# Side-chain swaps in a minibinder against an AbiEi antitoxin domain protein

A loop proline, offering both its ring and its backbone to a partner, marked the site studied on this bacterial AbiEi antitoxin C-terminal domain-containing protein. The site also included an arginine-rich helical surface and strands bearing hydrophobic side chains.

Target sequence: MNAAIALSRLRRLGTPVFTTADGRALFRGTTAGASQTLAALARHGLVVPLRRGLWSLDVEVDPLLLPEHLSAPSPSYVSLQTALYRRGVIEQIPSTIYAVTLGKTKRYHTSVGDYSLHRVAPELFGGFEIVAGGVKLATAEKALADVAYLSGGKSRLFAALPEIELPAGFSLPEARGWLARIPSKRHRTLAERWFEQWVRPHVKARGRRAR

Starting minibinder, 94 residues: MSKKKELKAFQILQKLYIEVLRLIDKGDKDKANKAFRKFLKLYLKFINNGISDAFAPYFNLMARRLLNFAEEFLDGDDDDDFDFDELFDFLFRR

The predicted pose of the binder on its target:
């Protein structure tokens, strides 16, 4: 395929980050042909390789845009410690970008950072906004619920929280609503206990018992 | 459409997107095709009623990826309300 035509089709994505499979669909060819075309575009500096099978149209891409493309076609959003930092709940900048996914729990290494994707039950998928730059970012309530959901696992990454400050307008009913969706009763009880231990004490200014 | 309303529309559509992926993983071709057609009807409804340029790429991304992922499951024998060549041209031609 002609490079100018390929680049023109890629620009129709409307998003800077894409997979080789996205390119294959736009080129209407084989995966091998799409890989060759994208590699040629990359040699000319027209696309940027982020890792095997992942590309950017932009030289400077926000690393928080990558999780949904790393797990494609399974959806993902930025959550956990990364969302807590971005929402001002914690002050410590995570060295790894944390996301929630319906794909596999998996770590990824890219030219723009390291990623840790964590699978949740489909009932727990959501509670994010699309914020500036197109990043899918969990709310403070959902990021804390996601940590609570994962806290009972074998990984110590989610066993405790650093010092937290809840944002103004934090909704205890919303956070508890997410925890109530956990399908397993045992898992739900453990996640709710974690939440009451690590999060609830910080809701002093708004100790509401709404609904 | 306001930002909150567009986010809600995106979330409704994403729920269907997830259901299609689940049904494909389960191997239920008939239900996956029915869910996929429901996704496309709702996607087209939102697009035709006007989604902002800020949100349209995310709606289109779901549609493109689902169409690519479900391609092998689109070979059903039932009559279809959709012209998939026209839909593919809409999603990828422009």
């Amino acid at each position: 395929m002609n490079a100018a035509i390929a680049l023109s089709r890629l620009r129709r994505l409307g998003t800077p980050v894409f997979t080789t499979a996205d390119g294959r669909a736009l080129f209407r060819g084989t995966t091998a042909g799409a890989s060759q075309t994208l590699a040629a575009l990359a040699r000319h500096g027209l696309v940027v390789p982020l890792r095997r099978g992942l590309w950017s149209l932009d030289v400077e891409v926000d690393p928080l845009l990558l999780p949904e493309h790393l797990s494609a076609p399974s959806p993902s959003y930025v959550s956990l410690q990364t969302a807590l930092y971005r929402r001002g709940v914690i002050e410590q900048i995570p060295s790894t970008i944390y996301a929630v996914t319906l794909g596999k729990t998996k770590r990824y290494h890219t030219s723009v950072g390291d990623y840790s994707l964590h699978r949740v039950a489909p009932e727990l998928f959501g509670g994010f906004e699309i914020v500036a730059g197109g990043v899918k970012l969990a709310t403070a309530e959902k990021a804390l619920a996601d940590v609570a959901y994962l806290s009972g696992g074998k990984s110590r990454l989610f066993a405790a929280l650093p010092e937290i400050e809840l944002p103004a307008g934090f909704s205890l009913p919303e956070a508890r609503g997410w925890l109530a969706r956990i399908p397993s009763k045992r898992h739900r009880t453990l996640a709710e206990r974690w939440f009451e231990q690590w999060v609830r004490p910080h809701v002093k200014a708004r100790g509401r018992r709404a609904r | 459409m306001s930002k909150k309303k567009e986010l809600k529309a995106f979330q409704i559509l994403q729920k269907l997107y997830i259901e299609v992926l689940r049904l494909i993983d389960k191997g239920d071709k008939d239900k996956a095709n029915k869910a996929f057609r429901k996704f496309l009807k709702l996607y087209l409804k939102f697009i035709n009623n006007g989604i902002s340029d800020a949100f349209a790429p995310y709606f289109n991304l779901m549609a493109r990826r689902l169409l690519n992922f479900a391609e092998e499951f689109l070979d059903g024998d039932d009559d279809d309300d959709f012209d998939f060549d026209e839909l593919f041209d809409f999603l990828f031609r422009r």

Binder helix 1 lay against that proline, target P73, and extended to target F128. Helix 3 reached from target I130 to D22 and R24, while helix 4 met target R12, A25, L26 and R28. All structures and effects described here were computed predictions, and binding was never measured. Each mutant was made from, and compared with, the best design so far, called the working design.

## 1. R64->S and F88->Y

Binder R64, in helix 3, only grazed target R12 and L13, and binder F88, in helix 4, grazed target R28. Swapping them for serine and tyrosine was predicted to weaken binding greatly. Neither new residue held a steady contact, and the binder adopted a different pose. The loss of such marginal contacts did not explain so large an effect.

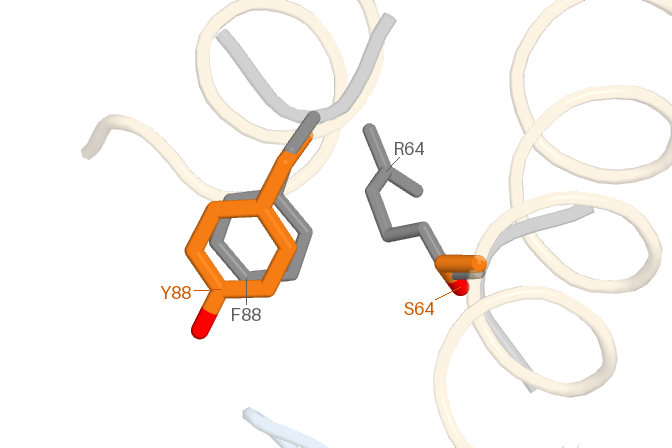
R64->S and F88->Y, with the old binder laid onto the new pose, old side chains in gray and new ones in orange; target residues, blue in close-ups, are too distant to appear. Here and below, any dashes link polar atoms that lie close in one sampled model; a bond that most other predictions lack is treated as absent in the text.

## 2. I18->V, L21->F and F88->D

In binder helix 1, I18 nestled among target P75, L102 and F125, and L21 rested on target P73. They became valine and phenylalanine, while binder F88, near target R28, became aspartate. Predicted affinity was much lower. The binder lay differently, with V18 just reaching target P73, F21 just reaching target D22, and D88 forming a salt bridge with target R12. Resizing two neighboring hydrophobic side chains may have spoiled their fit, although the new charge could also have contributed.

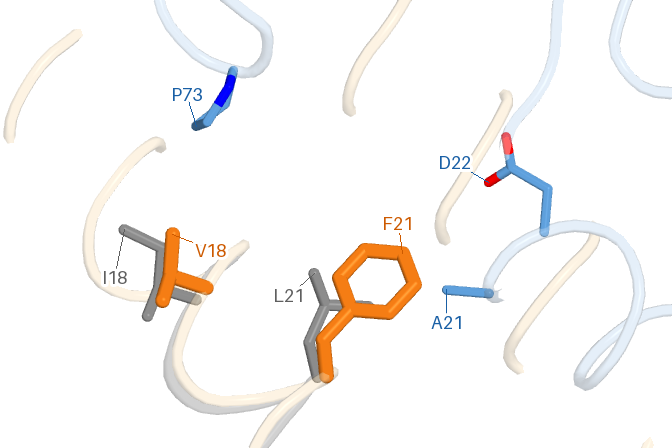
I18->V and L21->F with target A21, D22 and P73, the old binder laid onto the new pose.

## 3. F55->L and R94->E

Leucine replaced binder F55, a helix 3 residue lying against target I130, and glutamate replaced the terminal R94, which had a backbone hydrogen bond to target R12. Predicted binding was reduced. The pose shifted, L55 met target F125 instead, E94 had no steady partner, and binder Y58 also left target I130. The phenyl ring may have helped hold helix 3 at that strand, but the two swaps were not separated.

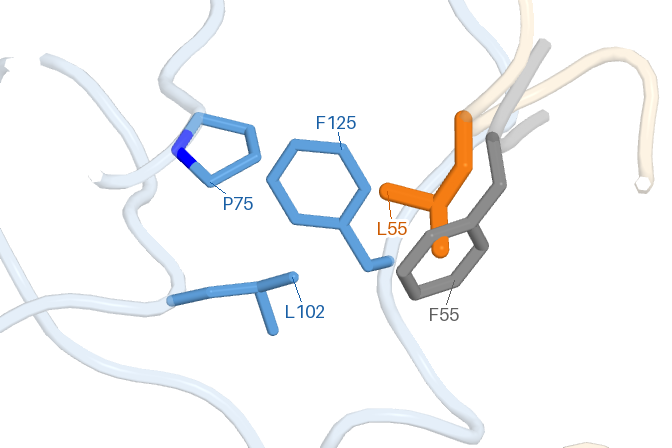
F55->L with target P75, L102 and F125, the old binder laid onto the new pose.

## 4. R64->L

Binder R64, at the fringe of target R12 and L13, was swapped alone for leucine. This was predicted to strengthen binding greatly, and the mutant replaced the starting sequence as the working design. L64 settled against target D22, A25 and L26, and binder F88 gained contact with L26. Binder F92 lost target A25, and R93 lost its backbone hydrogen bond to target R12. Leucine probably suited this largely nonpolar patch better than a positive side chain beside target R12. The serine of mutant 1 would have been too small and polar to cover it.

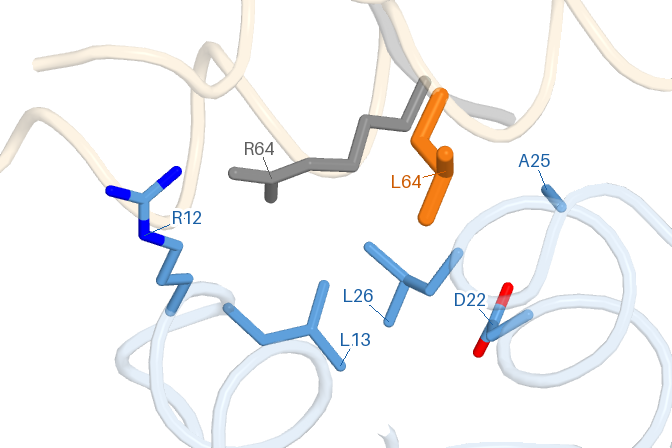
R64->L with target R12, L13, D22, A25 and L26.

## 5. D89->E

Binder D89, in helix 4 and by now only brushing target R28, was lengthened to glutamate. Predicted binding was essentially unchanged, and the swap was not kept. E89 did form a salt bridge with R28, but exposed ion pairs often add little because water solvates the separate charges well.

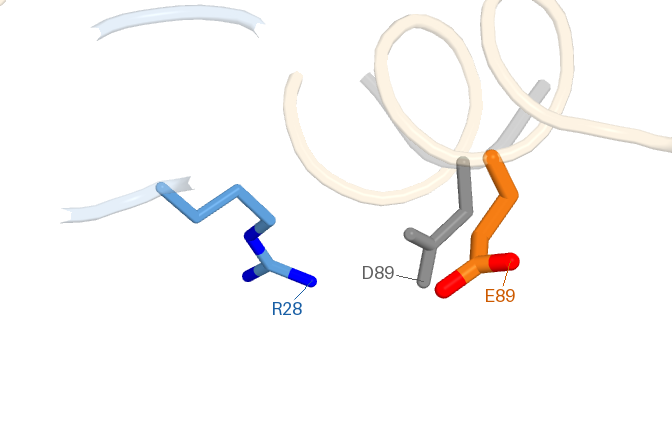
D89->E with target R28.

## 6. L21->K and E71->T

Binder L21, on target P73, became lysine, and binder E71, in helix 3 and loosely touching target R24 and R28, became threonine. The pair was expected to reduce affinity sharply. In the resulting new pose, K21 made only slight contact with target A21, and T71 with target R28. A charge was probably a poor partner for the proline ring, though removing an acid near two arginines may have added to the cost.

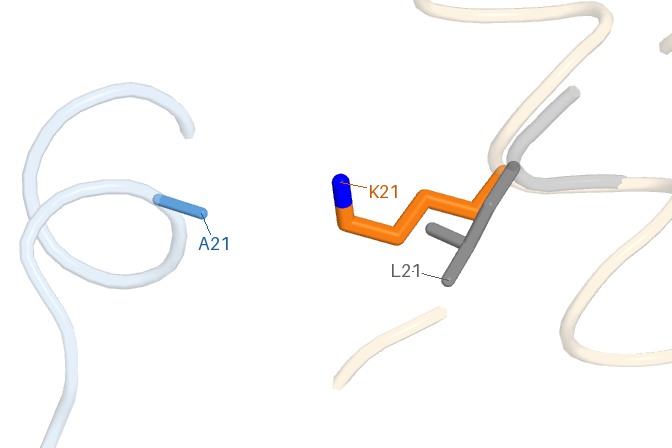
L21->K with target A21, the old binder laid onto the new pose.

## 7. L21->M

Here the binder leucine on target P73 was swapped alone for methionine. This was predicted to diminish binding greatly. M21 left P73 and scarcely reached target A21, and the pose shifted. Binder L7 moved from target I130 to P122, binder F10 moved from target F128 and I130 to P75, and binder Q14 gained a hydrogen bond to target S74. Hydrophobicity alone was apparently insufficient. Leucine's branched shape likely kept helix 1 in register, consistent with the mutants carrying phenylalanine or lysine here.

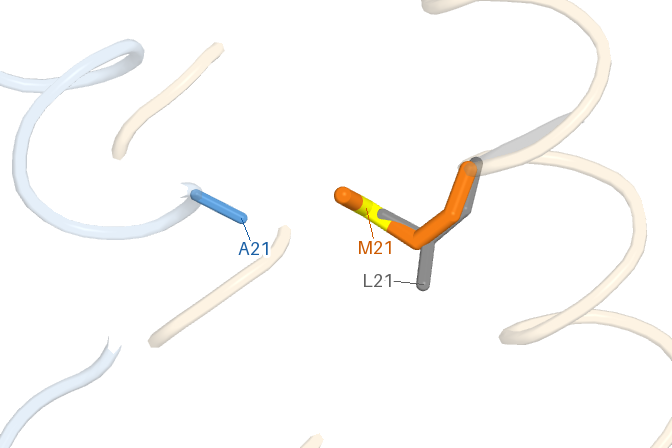
L21->M with target A21, the old binder laid onto the new pose.

## 8. F46->Y and P57->R

Binder F46, in helix 2, had no steady target contact, while P57, in helix 3, sat against target G14. With tyrosine and arginine in their places, predicted affinity stayed about level, and neither was retained. Y46 remained off the interface, and R57 still met G14. Binder Y58 gained hydrogen bonds to target E68 and K136, but helix 1 lost contacts with target F125, I130 and K136, so gains and losses may have cancelled.

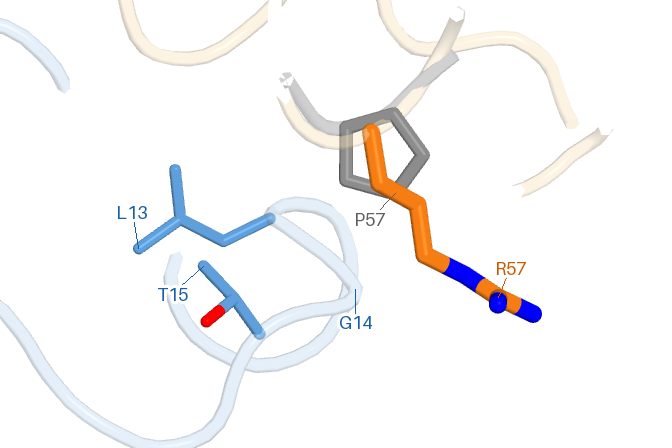
P57->R with target L13, G14 and T15.

## 9. A54->E and Y58->Q

Binder A54, a loop residue without a steady partner, became glutamate, and binder Y58, which lay against target I130 and G134, became glutamine. Predicted binding was improved, and both swaps entered the working design. Q58 stayed on I130 and formed a hydrogen bond to target K136, whereas E54 only skimmed I130. A slimmer, flexible amide may have suited a spot where hydrophobic surface adjoined a lysine, although neither swap was tested alone.

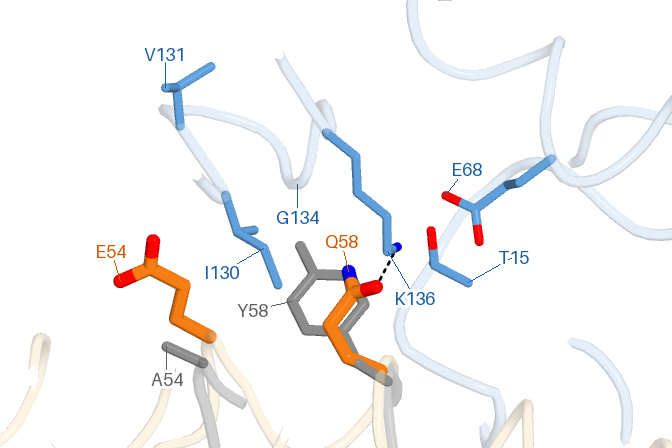
Y58->Q and A54->E with target T15, E68, I130, V131, G134 and K136.

## 10. Q11->M

Methionine replaced binder Q11, which lightly touched target F128 from helix 1. The swap was predicted to leave binding about the same, so glutamine stayed. M11 lay more fully against the F128 ring, but binder F10 already covered that residue, and further burial may have offered little.

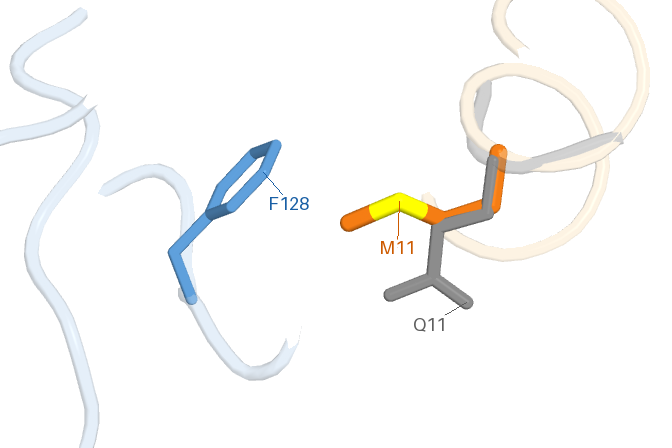
Q11->M with target F128.

## 11. F10->Y

Binder F10, in contact with target F128, I130 and K136, was swapped for tyrosine. Predicted binding was effectively unchanged, and the swap was not adopted. Y10 kept the same partners, though binder Q58 no longer rested on I130. The aromatic ring seemed to do the work, with the hydroxyl merely tolerated.

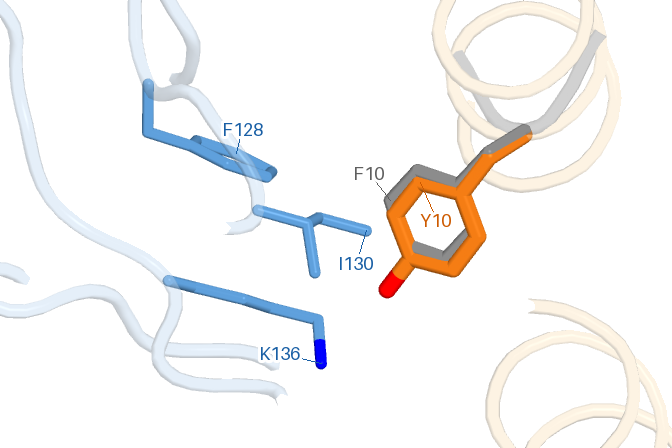
F10->Y with target F128, I130 and K136.

## 12. R65->W, D85->E and F88->V

Binder R65, in helix 3, formed a salt bridge with target D22, hydrogen-bonded to target H69 and touched target A72. In helix 4, D85 paired with target R28, and F88 leaned on target L26 and R28. With tryptophan, glutamate and valine at these positions, predicted affinity was similar, and the working design stood.

W65 hydrogen-bonded to target D22 and spread over target E68, H69 and A72. E85 largely released target R28, and V88 met target A25. Binder L64 lost target A25 and L26, and F92 lost its backbone hydrogen bond to target R12. The broad indole, still a hydrogen-bond donor for D22, may have offset these losses.

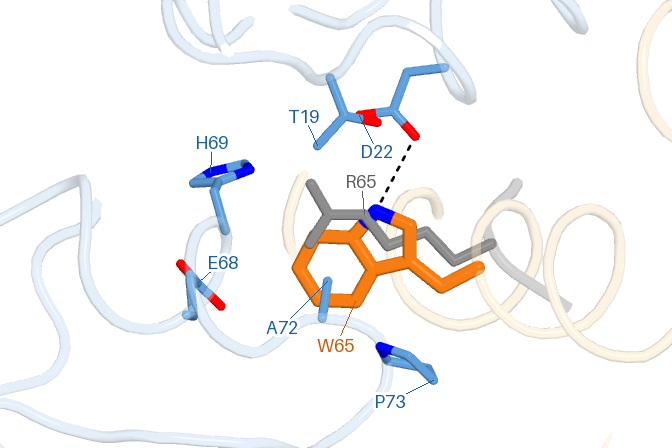
R65->W with target T19, D22, E68, H69, A72 and P73.

## 13. I18->E and R65->E

Glutamate replaced both binder I18, seated among target P75, L102 and F125, and binder R65, the partner of target D22, H69 and A72. Predicted binding was severely reduced. The binder could not be placed reliably, so no new contacts could be assigned. Plausibly, one acid disfavored the hydrophobic patch and the other repelled D22, but their shares were unknown.

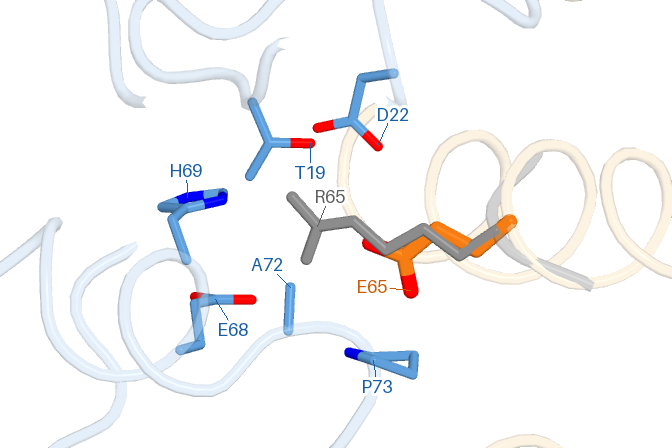
R65->E with target T19, D22, E68, H69, A72 and P73, the mutant laid onto the earlier design's pose.

## 14. L7->Q, F69->Q and F92->L

Binder L7, in helix 1, touched target I130, and binder F69, in helix 3, touched target P73; both became glutamine. Leucine replaced binder F92, which lay against target R12, L13 and L26 and had a backbone hydrogen bond to R12. The combination was expected to enhance affinity and became the working design.

Q7 stayed against I130 and added a hydrogen bond to its backbone, Q69 remained on P73, and L92 met target R9 and L26 while keeping the bond to R12. Binder Q11 gained a hydrogen bond to the backbone of target F128, binder N68 reached target A25, and binder E71 paired with target R28, although F88 left L26. Amides bonding to the target strand's backbone offered one plausible explanation, but no single swap could be credited.

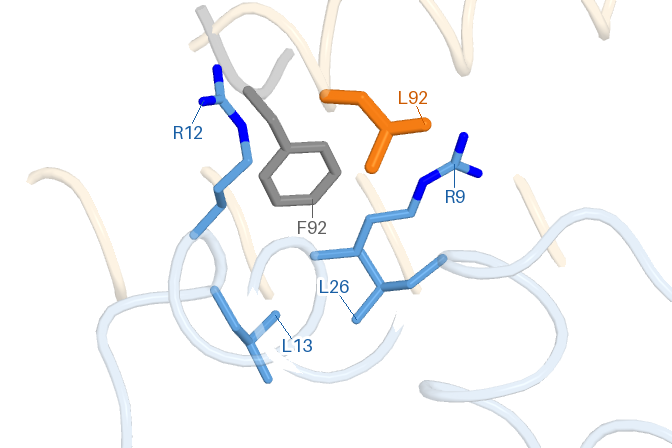
F92->L with target R9, R12, L13 and L26.

## 15. Q7->M and Y17->N

Binder Q7 and Y17, both in helix 1, hydrogen-bonded to the target backbone at I130 and P73, respectively. Methionine and asparagine were predicted neither to strengthen nor to weaken binding appreciably, and were not carried forward. M7 lay across target F128 and I130, N17 had no steady contact, and binder Q11 lost its bond to F128. Added nonpolar contact may have compensated, and these backbone bonds appeared to be replaceable.

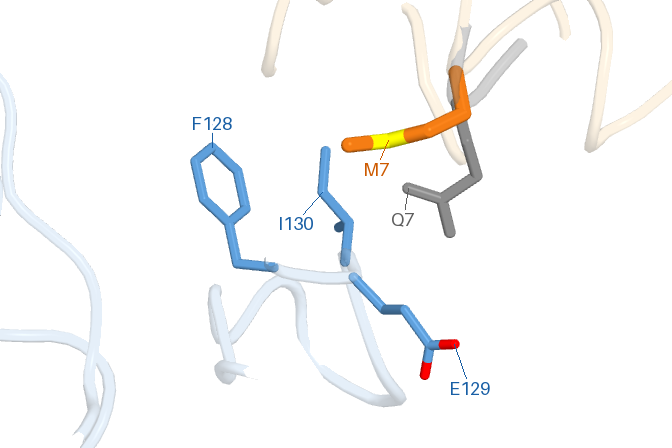
Q7->M with target F128, E129 and I130.

## 16. Q14->E

Binder Q14, in helix 1 at the margin of target P75, F125 and F128, was swapped for glutamate. Predicted affinity hardly moved, and the working design was retained. E14 made the same faint contacts, probably remaining exposed enough for its charge to be tolerated.

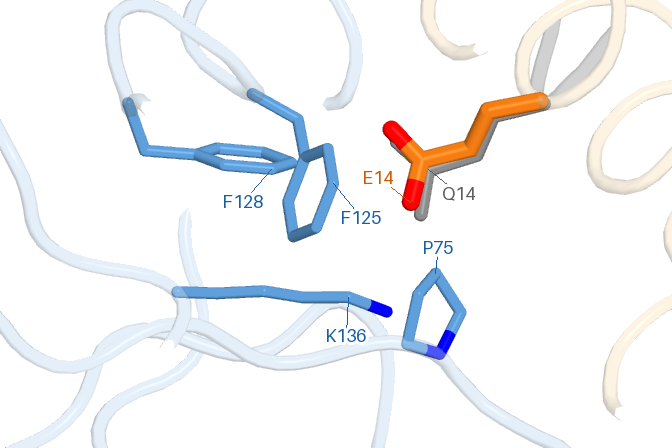
Q14->E with target P75, F125, F128 and K136.

## The final design

Mutant 14 was the best design overall, carrying L7->Q, A54->E, Y58->Q, R64->L, F69->Q and F92->L. Its predicted affinity was much higher than that of the starting design, and its interface was modelled with confidence.

Final sequence: MSKKKEQKAFQILQKLYIEVLRLIDKGDKDKANKAFRKFLKLYLKFINNGISDEFAPQFNLMALRLLNQAEEFLDGDDDDDFDFDELFDFLLRR

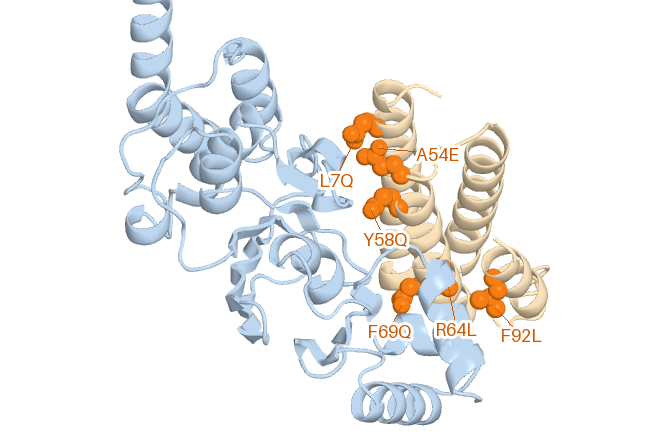
The whole final complex, with the target in pale blue, the binder in pale orange and side chains that differ from the start as orange spheres.

## What the predictions favored

The predictions favored well-fitted aliphatic side chains at the heart of the interface. The clearest cases were leucine at binder position 21, against target P73, and leucine at position 64, against target L13, D22, A25 and L26. Binder I18, on target P75, L102 and F125, and binder F55, on target I130, also appeared worth keeping, though both were changed only alongside other residues.

Around these, binder position 10 accepted phenylalanine or tyrosine, and position 65 accommodated arginine or tryptophan, each able to donate a hydrogen bond to target D22. Glutamines at binder positions 7, 58 and 69, glutamate at 54 and leucine at 92 were favored as parts of combinations. An extra salt bridge to target R28 or more coverage of target F128 brought no clear predicted gain.

The predictions argued against replacing binder L21, even with methionine. With less certainty, since the swaps came in groups, they also disfavored a smaller or acidic residue at position 18, serine at 64, and an acid at 65 facing target D22.